The target is the PB1 domain of auxin response factor 5 from Arabidopsis thaliana.

Target sequence: RTYTKVQKTGSVGRSIDVTSFKDYEELKSAIECMFGLEGLLTHPQSSGWKLVYVDYESDVLLVGDDPWEEFVGCVRCIRILSPTE

Starting nanobody, numbered sequentially along the chain: DVQLVESGGGLVQAGGSLRLSCAASGFSISDYFMYWGRQAPGKGREWVSGISRLGRRTYYASSVKGRFTISRDNAKNTLYLQMNNLKPEDTALYYCATAGIASRGAVLPADYWGQGTQVTVSS

All structures and effects on binding described here are computed predictions, not measurements.

## Design 1: S52G and G100R

The binder receives S52G in CDR2 and G100R in CDR3. S52 hydrogen-bonds to target E57, while G100 grazes target V60. Versus the starting design, this variant is probably the stronger binder, and both mutations are kept.

Neither new residue makes much contact, but binder R53 now packs against target D59, and binder R56 and R57 against target Y56. Binder F33 leaves target L61. Glycine may let CDR2 settle closer, although the two mutations' effects cannot be separated.

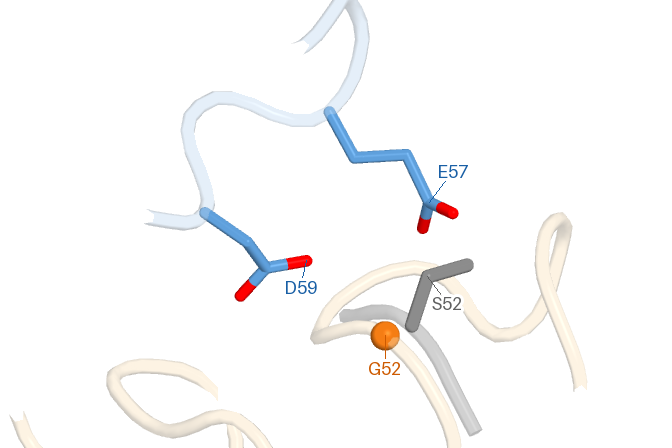
S52G near target E57 and D59, with the old side chain in gray, the new in orange and target residues in blue. Dashes in these pictures mark polar contacts in a single prediction; the discussion ignores those that don't recur across predictions.

## Design 2: R100Y

R100Y replaces a binder arginine that only brushes target V60. Relative to the best design so far, it does not alter the predicted association and is not kept. Tyrosine makes equally light contact, and binder S103 loses its packing with target L62. Positive charge appears unnecessary at this position.

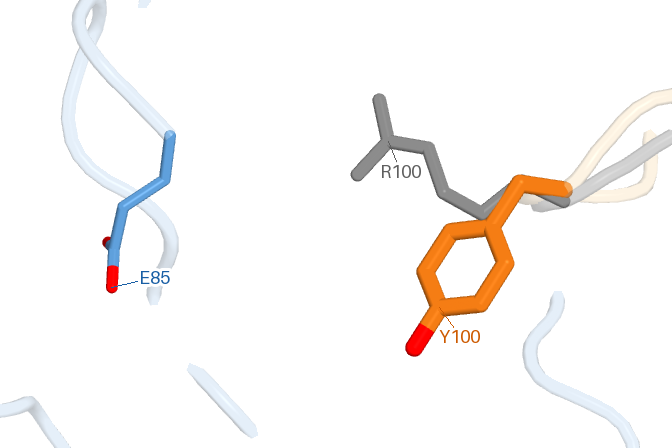
R100Y, shown with target E85.

## Design 3: F33Y

F33Y adds a hydroxyl to a CDR1 ring that rests against target D59. Introduced into the binder, it improves the predicted affinity and is carried forward. Y33 touches D59 more lightly than phenylalanine does and gains no hydrogen bond, so the contacts do not explain the improvement.

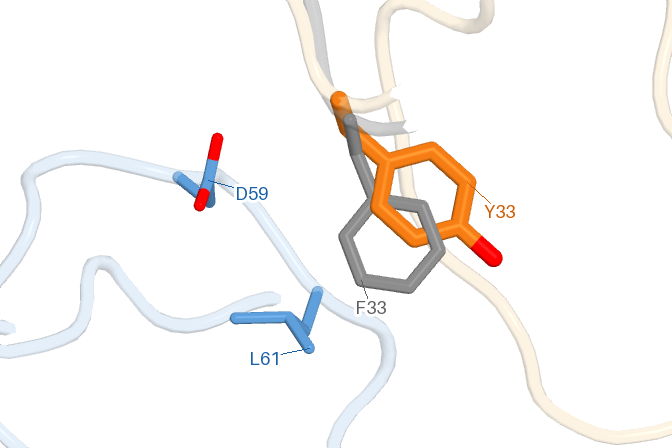
F33Y beside target D59 and L61.

## Design 4: A102L and R104Y

A102L and R104Y both alter CDR3. Binder A102 pairs its backbone with those of target V60 and L62 and lies against L61. Binder R104 rests on target D65 and bonds to it through the backbone.

Computed binding is much weaker, and the pair is discarded. No reliable bound arrangement emerges. Leucine may crowd the paired backbones, or tyrosine may suit the acidic loop poorly.

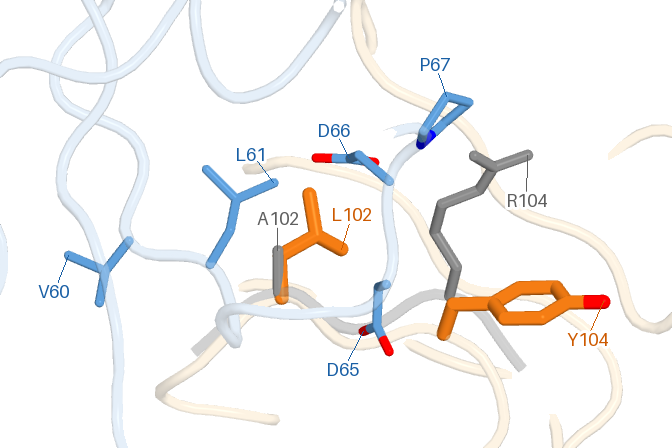
A102L and R104Y with target V60, L61, D65, D66 and P67.

## Design 5: R53K and R56H

R53K and R56H replace two CDR2 arginines. Binder R53 lies along target E57, S58 and D59, forming a salt bridge with D59, while binder R56 contacts target Y56 and E57. This form is predicted to perform worse than the best design so far and is dropped.

K53 keeps the hydrogen bonds to target S58 and D59 but lacks the salt bridge, and H56 packs against target E57 instead of Y56. The missing bridge is a plausible cause, though neither mutation is tested alone.

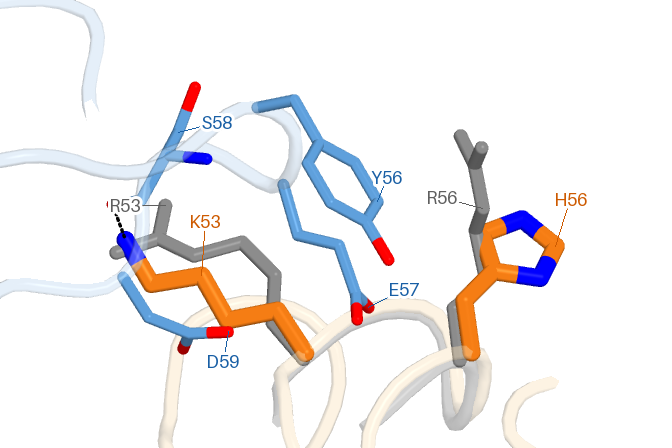
R53K and R56H along target Y56, E57, S58 and D59.

## Design 6: G52Y and R100M

G52Y and R100M change binder residues with only glancing contacts, G52 with target E57 and D59, and R100 with target V60. Under these mutations, predicted affinity falls sharply, and neither is kept.

The binder can no longer be placed with confidence. Since position 100 tolerates tyrosine, the likelier problem is a large ring in the confined space at position 52.

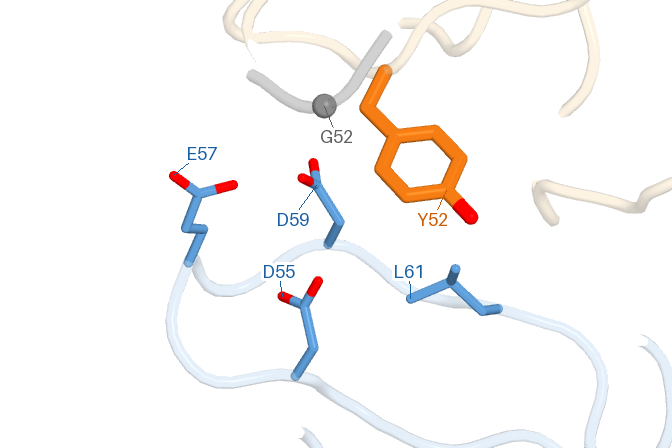
G52Y among target D55, E57, D59 and L61.

## Design 7: R57L

R57L removes a CDR2 arginine that forms salt bridges with target D55, D66 and E70, hydrogen-bonds to Y53 and lies against Y56 and C74. Versus the best design so far, the variant is probably the weaker binder, so arginine stays.

L57 packs against target D55 and E57, and binder Y33 and R53 gain backbone hydrogen bonds. These apparently cannot make up for removing a positive charge from the acidic cluster.

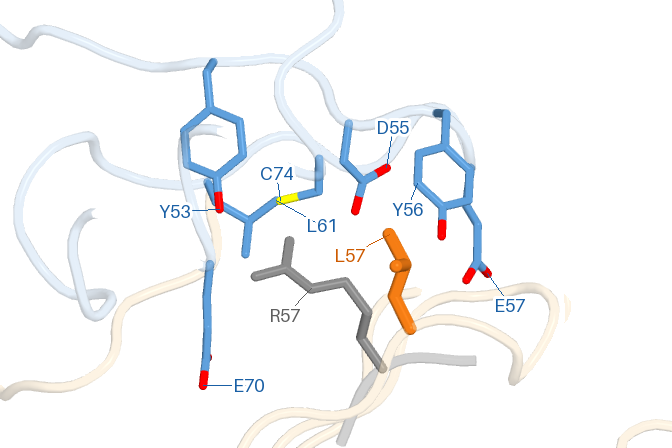
R57L with target Y53, D55, Y56, E57, E70 and C74.

## Design 8: R56D

R56D reverses the charge of a CDR2 residue that leans on target Y56 and bonds through its backbone to target E57. Relative to the best design so far, it strengthens the modelled association and is adopted.

D56 keeps both contacts and adds packing against target E57, despite their like charges. A shorter side chain may fit this turn better, with fit mattering more than charge.

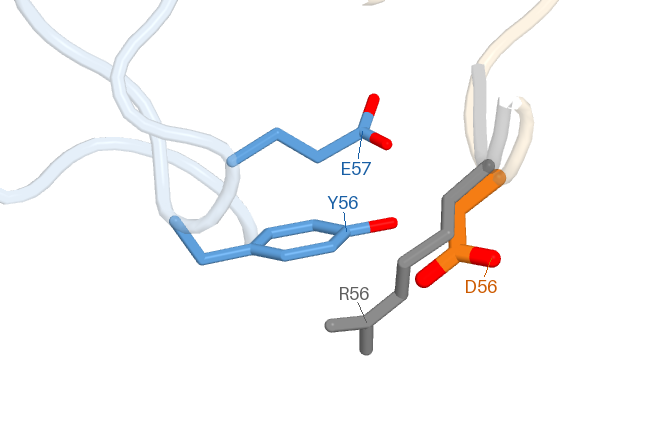
R56D next to target Y56 and E57.

## Design 9: R104Y

R104Y is now made alone. This CDR3 arginine has packing and a backbone hydrogen bond with target D65, plus a salt bridge with D66. Introduced into the binder, the mutation severely compromises predicted affinity and is rejected.

The complex is too uncertain to assign contacts, but tyrosine cannot supply the charge this acidic loop seems to favor. R104Y could therefore account for the result of design 4, leaving the effect of A102L unknown.

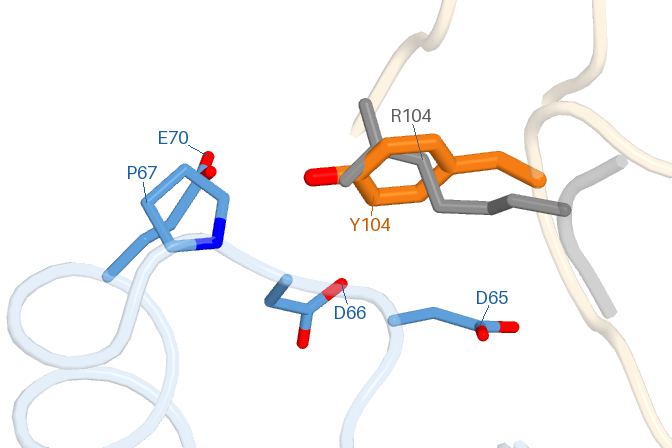
R104Y near target D65, D66, P67 and E70.

## Design 10: G52S and D56R

G52S and D56R restore two starting residues in CDR2. Binder G52 skims target E57 and D59, and binder D56 sits against target Y56 and E57. The computed result is far weaker binding, so G52 and D56 remain.

Binder positions 54, 55 and 56 all lose their backbone hydrogen bonds to target E57, while binder V107 and L108 gain packing elsewhere. Together, the larger side chains probably disturb the turn that cradles E57.

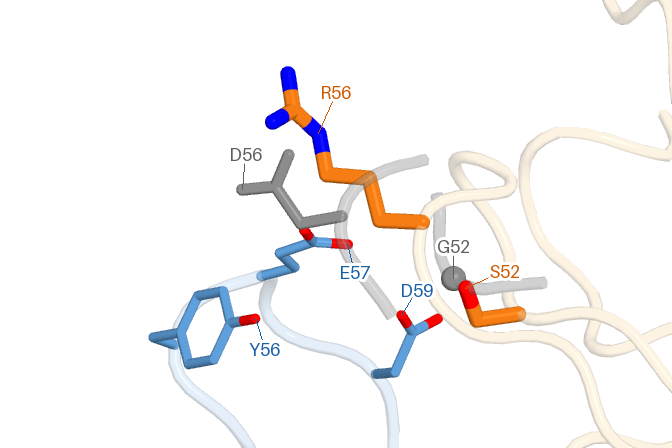
D56R and G52S with target Y56, E57 and D59.

## Design 11: D56L and V107D

D56L changes the binder residue resting on target Y56 and E57, and V107D changes a CDR3 residue with no consistent target contact. This form is expected to perform better than the best design so far, and both mutations are retained.

L56 preserves the packing and backbone bond without placing a negative charge beside target E57, which may explain the gain. D107 makes no lasting contact, but an indirect contribution cannot be excluded.

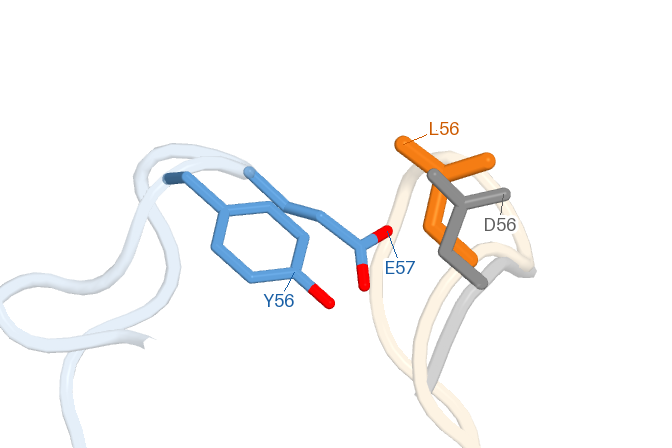
D56L beside target Y56 and E57.

## Design 12: R100Q and I101G

R100Q and I101G alter adjacent CDR3 residues. R100 grazes target V60, whereas I101 covers target V52, L61 and L62. Under this pair, modelled affinity drops steeply, and the design is set aside.

Q100 has no stable contact, G101 merely brushes target V60, and binder Y59 and A102 lose their packing with target L61. Uncovering the hydrophobic strand surface is the likely cost, although I101G is not isolated.

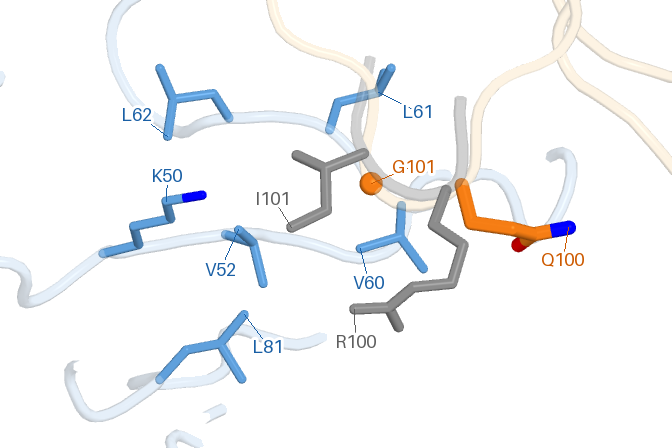
I101G and R100Q with target K50, V52, V60, L61, L62 and L81.

## Design 13: R100K

R100K keeps the positive charge of the binder residue that skims target V60. Versus the best design so far, the variant is probably an equally good binder, and R100 stays. Lysine makes the same marginal contact, consistent with a peripheral position that accepts several side chains.

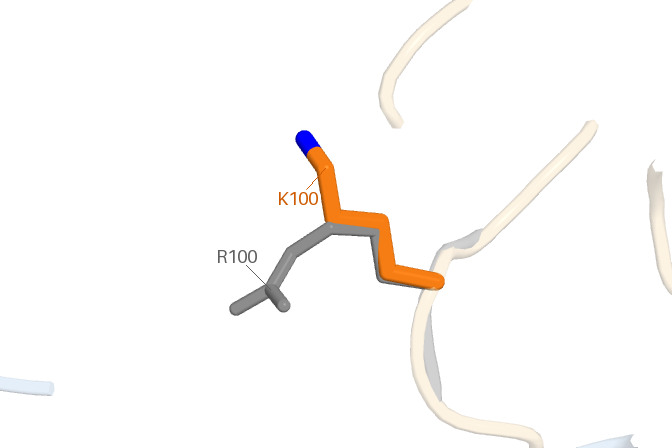
R100K, with no target residue close enough to be drawn.

## Design 14: A102P

A102P replaces the CDR3 alanine that pairs with the backbone of target V60 and L62 and rests on L61. Relative to the best design so far, it leaves the predicted association about the same and is not adopted.

Proline, which has no backbone NH, touches the strand only lightly, and the pairing is lost. Binder Y33 replaces binder Y59 against target L61, and binder R104 trades its backbone bond to target D65 for a salt bridge. These shifts may compensate.

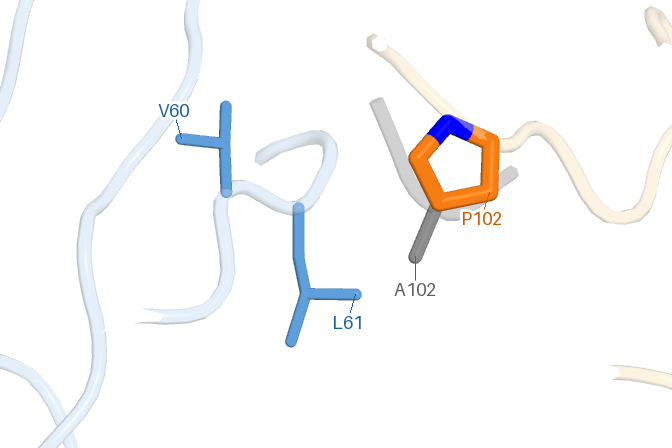
A102P beside target V60 and L61.

## Design 15: Y33R

Y33R puts a positive charge in CDR1, where tyrosine lightly touches target D59. Introduced into the binder, it greatly reduces predicted affinity and is discarded.

R33 packs against target D59 and L61 without forming a salt bridge. Binder Y59 loses target L61, and binder R104 loses a hydrogen bond to the backbone of target D65. An unpaired charge beside a hydrophobic residue may be costly.

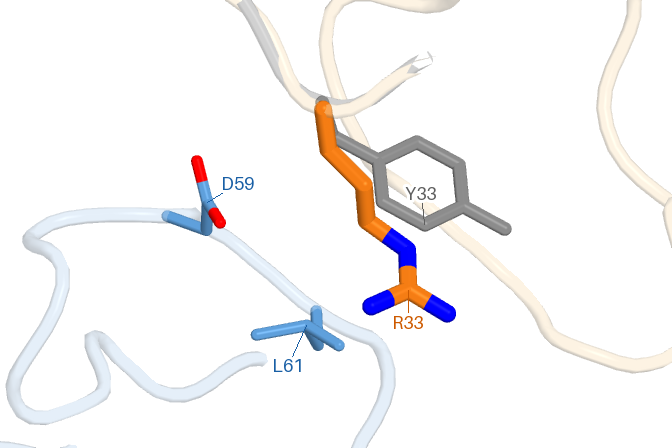
Y33R near target D59 and L61.

## Design 16: Y32F and Y33D

Y32F and Y33D replace two CDR1 tyrosines that each graze target D59. Computed binding is weaker, so both tyrosines stay.

F32 keeps its faint contact. D33 gains a backbone hydrogen bond to target D59 but brings a like charge close to it, and binder Y59 again loses target L61. Repulsion is a reasonable explanation, though Y32F may contribute.

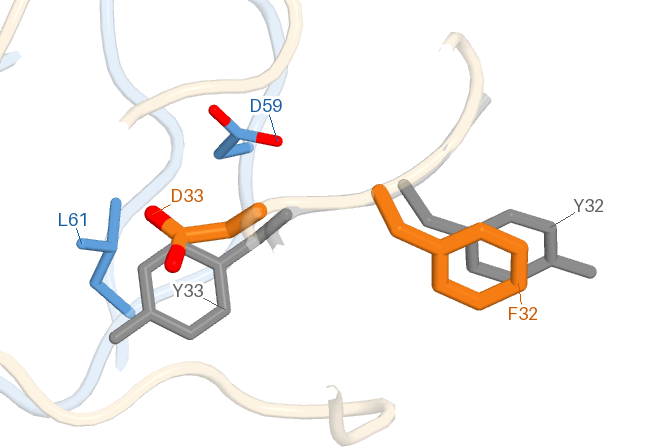
Y33D and Y32F with target D59 and L61.

## Design 17: R57T

R57T shortens the binder side chain that bridges to target D55, D66 and E70 and contacts Y53, Y56, E57 and C74. This form is predicted to perform far worse than the best design so far and is dropped.

T57 hydrogen-bonds to target E57 but makes none of the salt bridges, and binder L56 comes away from target Y56. As with leucine, the acidic cluster appears to be left without a partner.

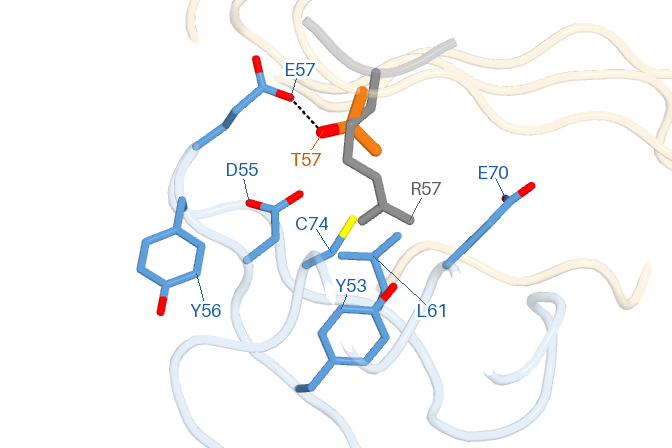
R57T with target Y53, D55, Y56, E57, E70 and C74.

## Design 18: Y33W and R57K

Y33W enlarges the binder ring that brushes target D59, and R57K replaces the arginine engaging target Y53, D55, D66 and E70. Under these mutations, expected affinity goes down sharply, and neither is kept.

W33 packs against target L61, which binder Y59 no longer does. K57 still reaches target Y56 and C74 but lacks the salt bridges and the bond to Y53. This suggests that arginine's branched, hydrogen-bonding tip matters beyond its charge, although tryptophan may share responsibility.

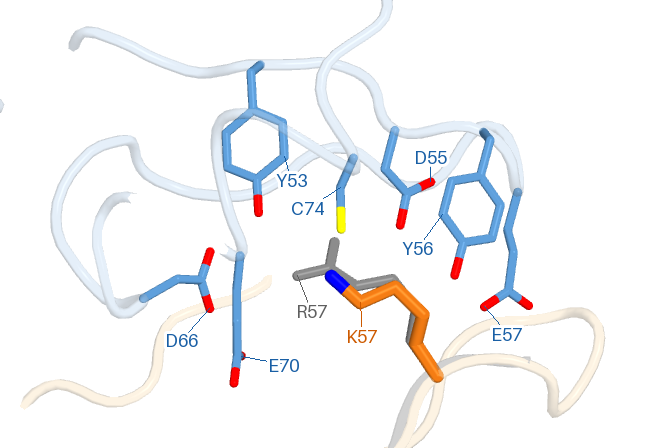
R57K among target Y53, D55, Y56, E57, D66, E70 and C74.

## The best design and what the target favors

Design 11 is the best overall, differing from the start by F33Y, S52G, R56L, G100R and V107D. It is predicted to bind far better than the starting nanobody, with a confidently modelled interface.

Final sequence: DVQLVESGGGLVQAGGSLRLSCAASGFSISDYYMYWGRQAPGKGREWVSGIGRLGLRTYYASSVKGRFTISRDNAKNTLYLQMNNLKPEDTALYYCATARIASRGADLPADYWGQGTQVTVSS

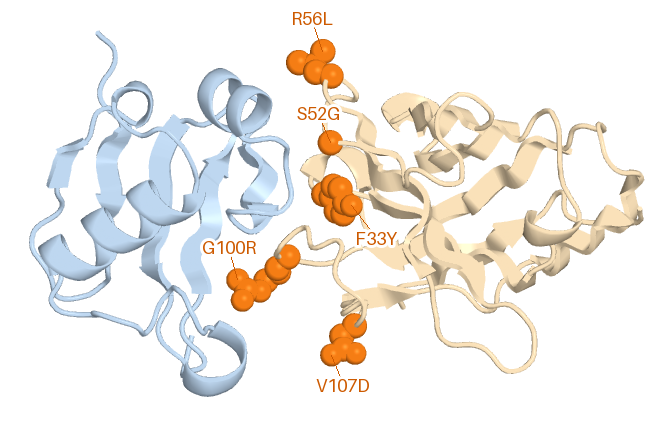
The final complex, with the target in pale blue, the binder in pale orange and side chains that differ from the start as orange spheres.

The predictions favor a binder that meets the target's acidic residues with well-placed arginines. Binder R57 engages target D55, D66 and E70, and binder R104 engages target D65 and D66; single substitutions at either weaken predicted binding. Paired mutations also support keeping binder R53 against target D59, and a hydrophobic I101 over target V52, L61 and L62. Binder position 102 accepts alanine or proline along that strand.

Around target E57, the predictions favor a CDR2 turn that offers backbone hydrogen bonds from binder positions 54 to 56, with glycine at 52 and leucine or aspartate in preference to arginine at 56. Tyrosine is the best residue tried at binder position 33, while position 100 accepts arginine, lysine or tyrosine.

The changes to avoid are loss of the anchoring arginines and arginine at binder position 33. On the less direct evidence of paired mutations, the same goes for bulk at 52, aspartate at 33 and glycine at 101. Although this surface is acidic, positive charge appears to help only where the side chain is placed to form a salt bridge.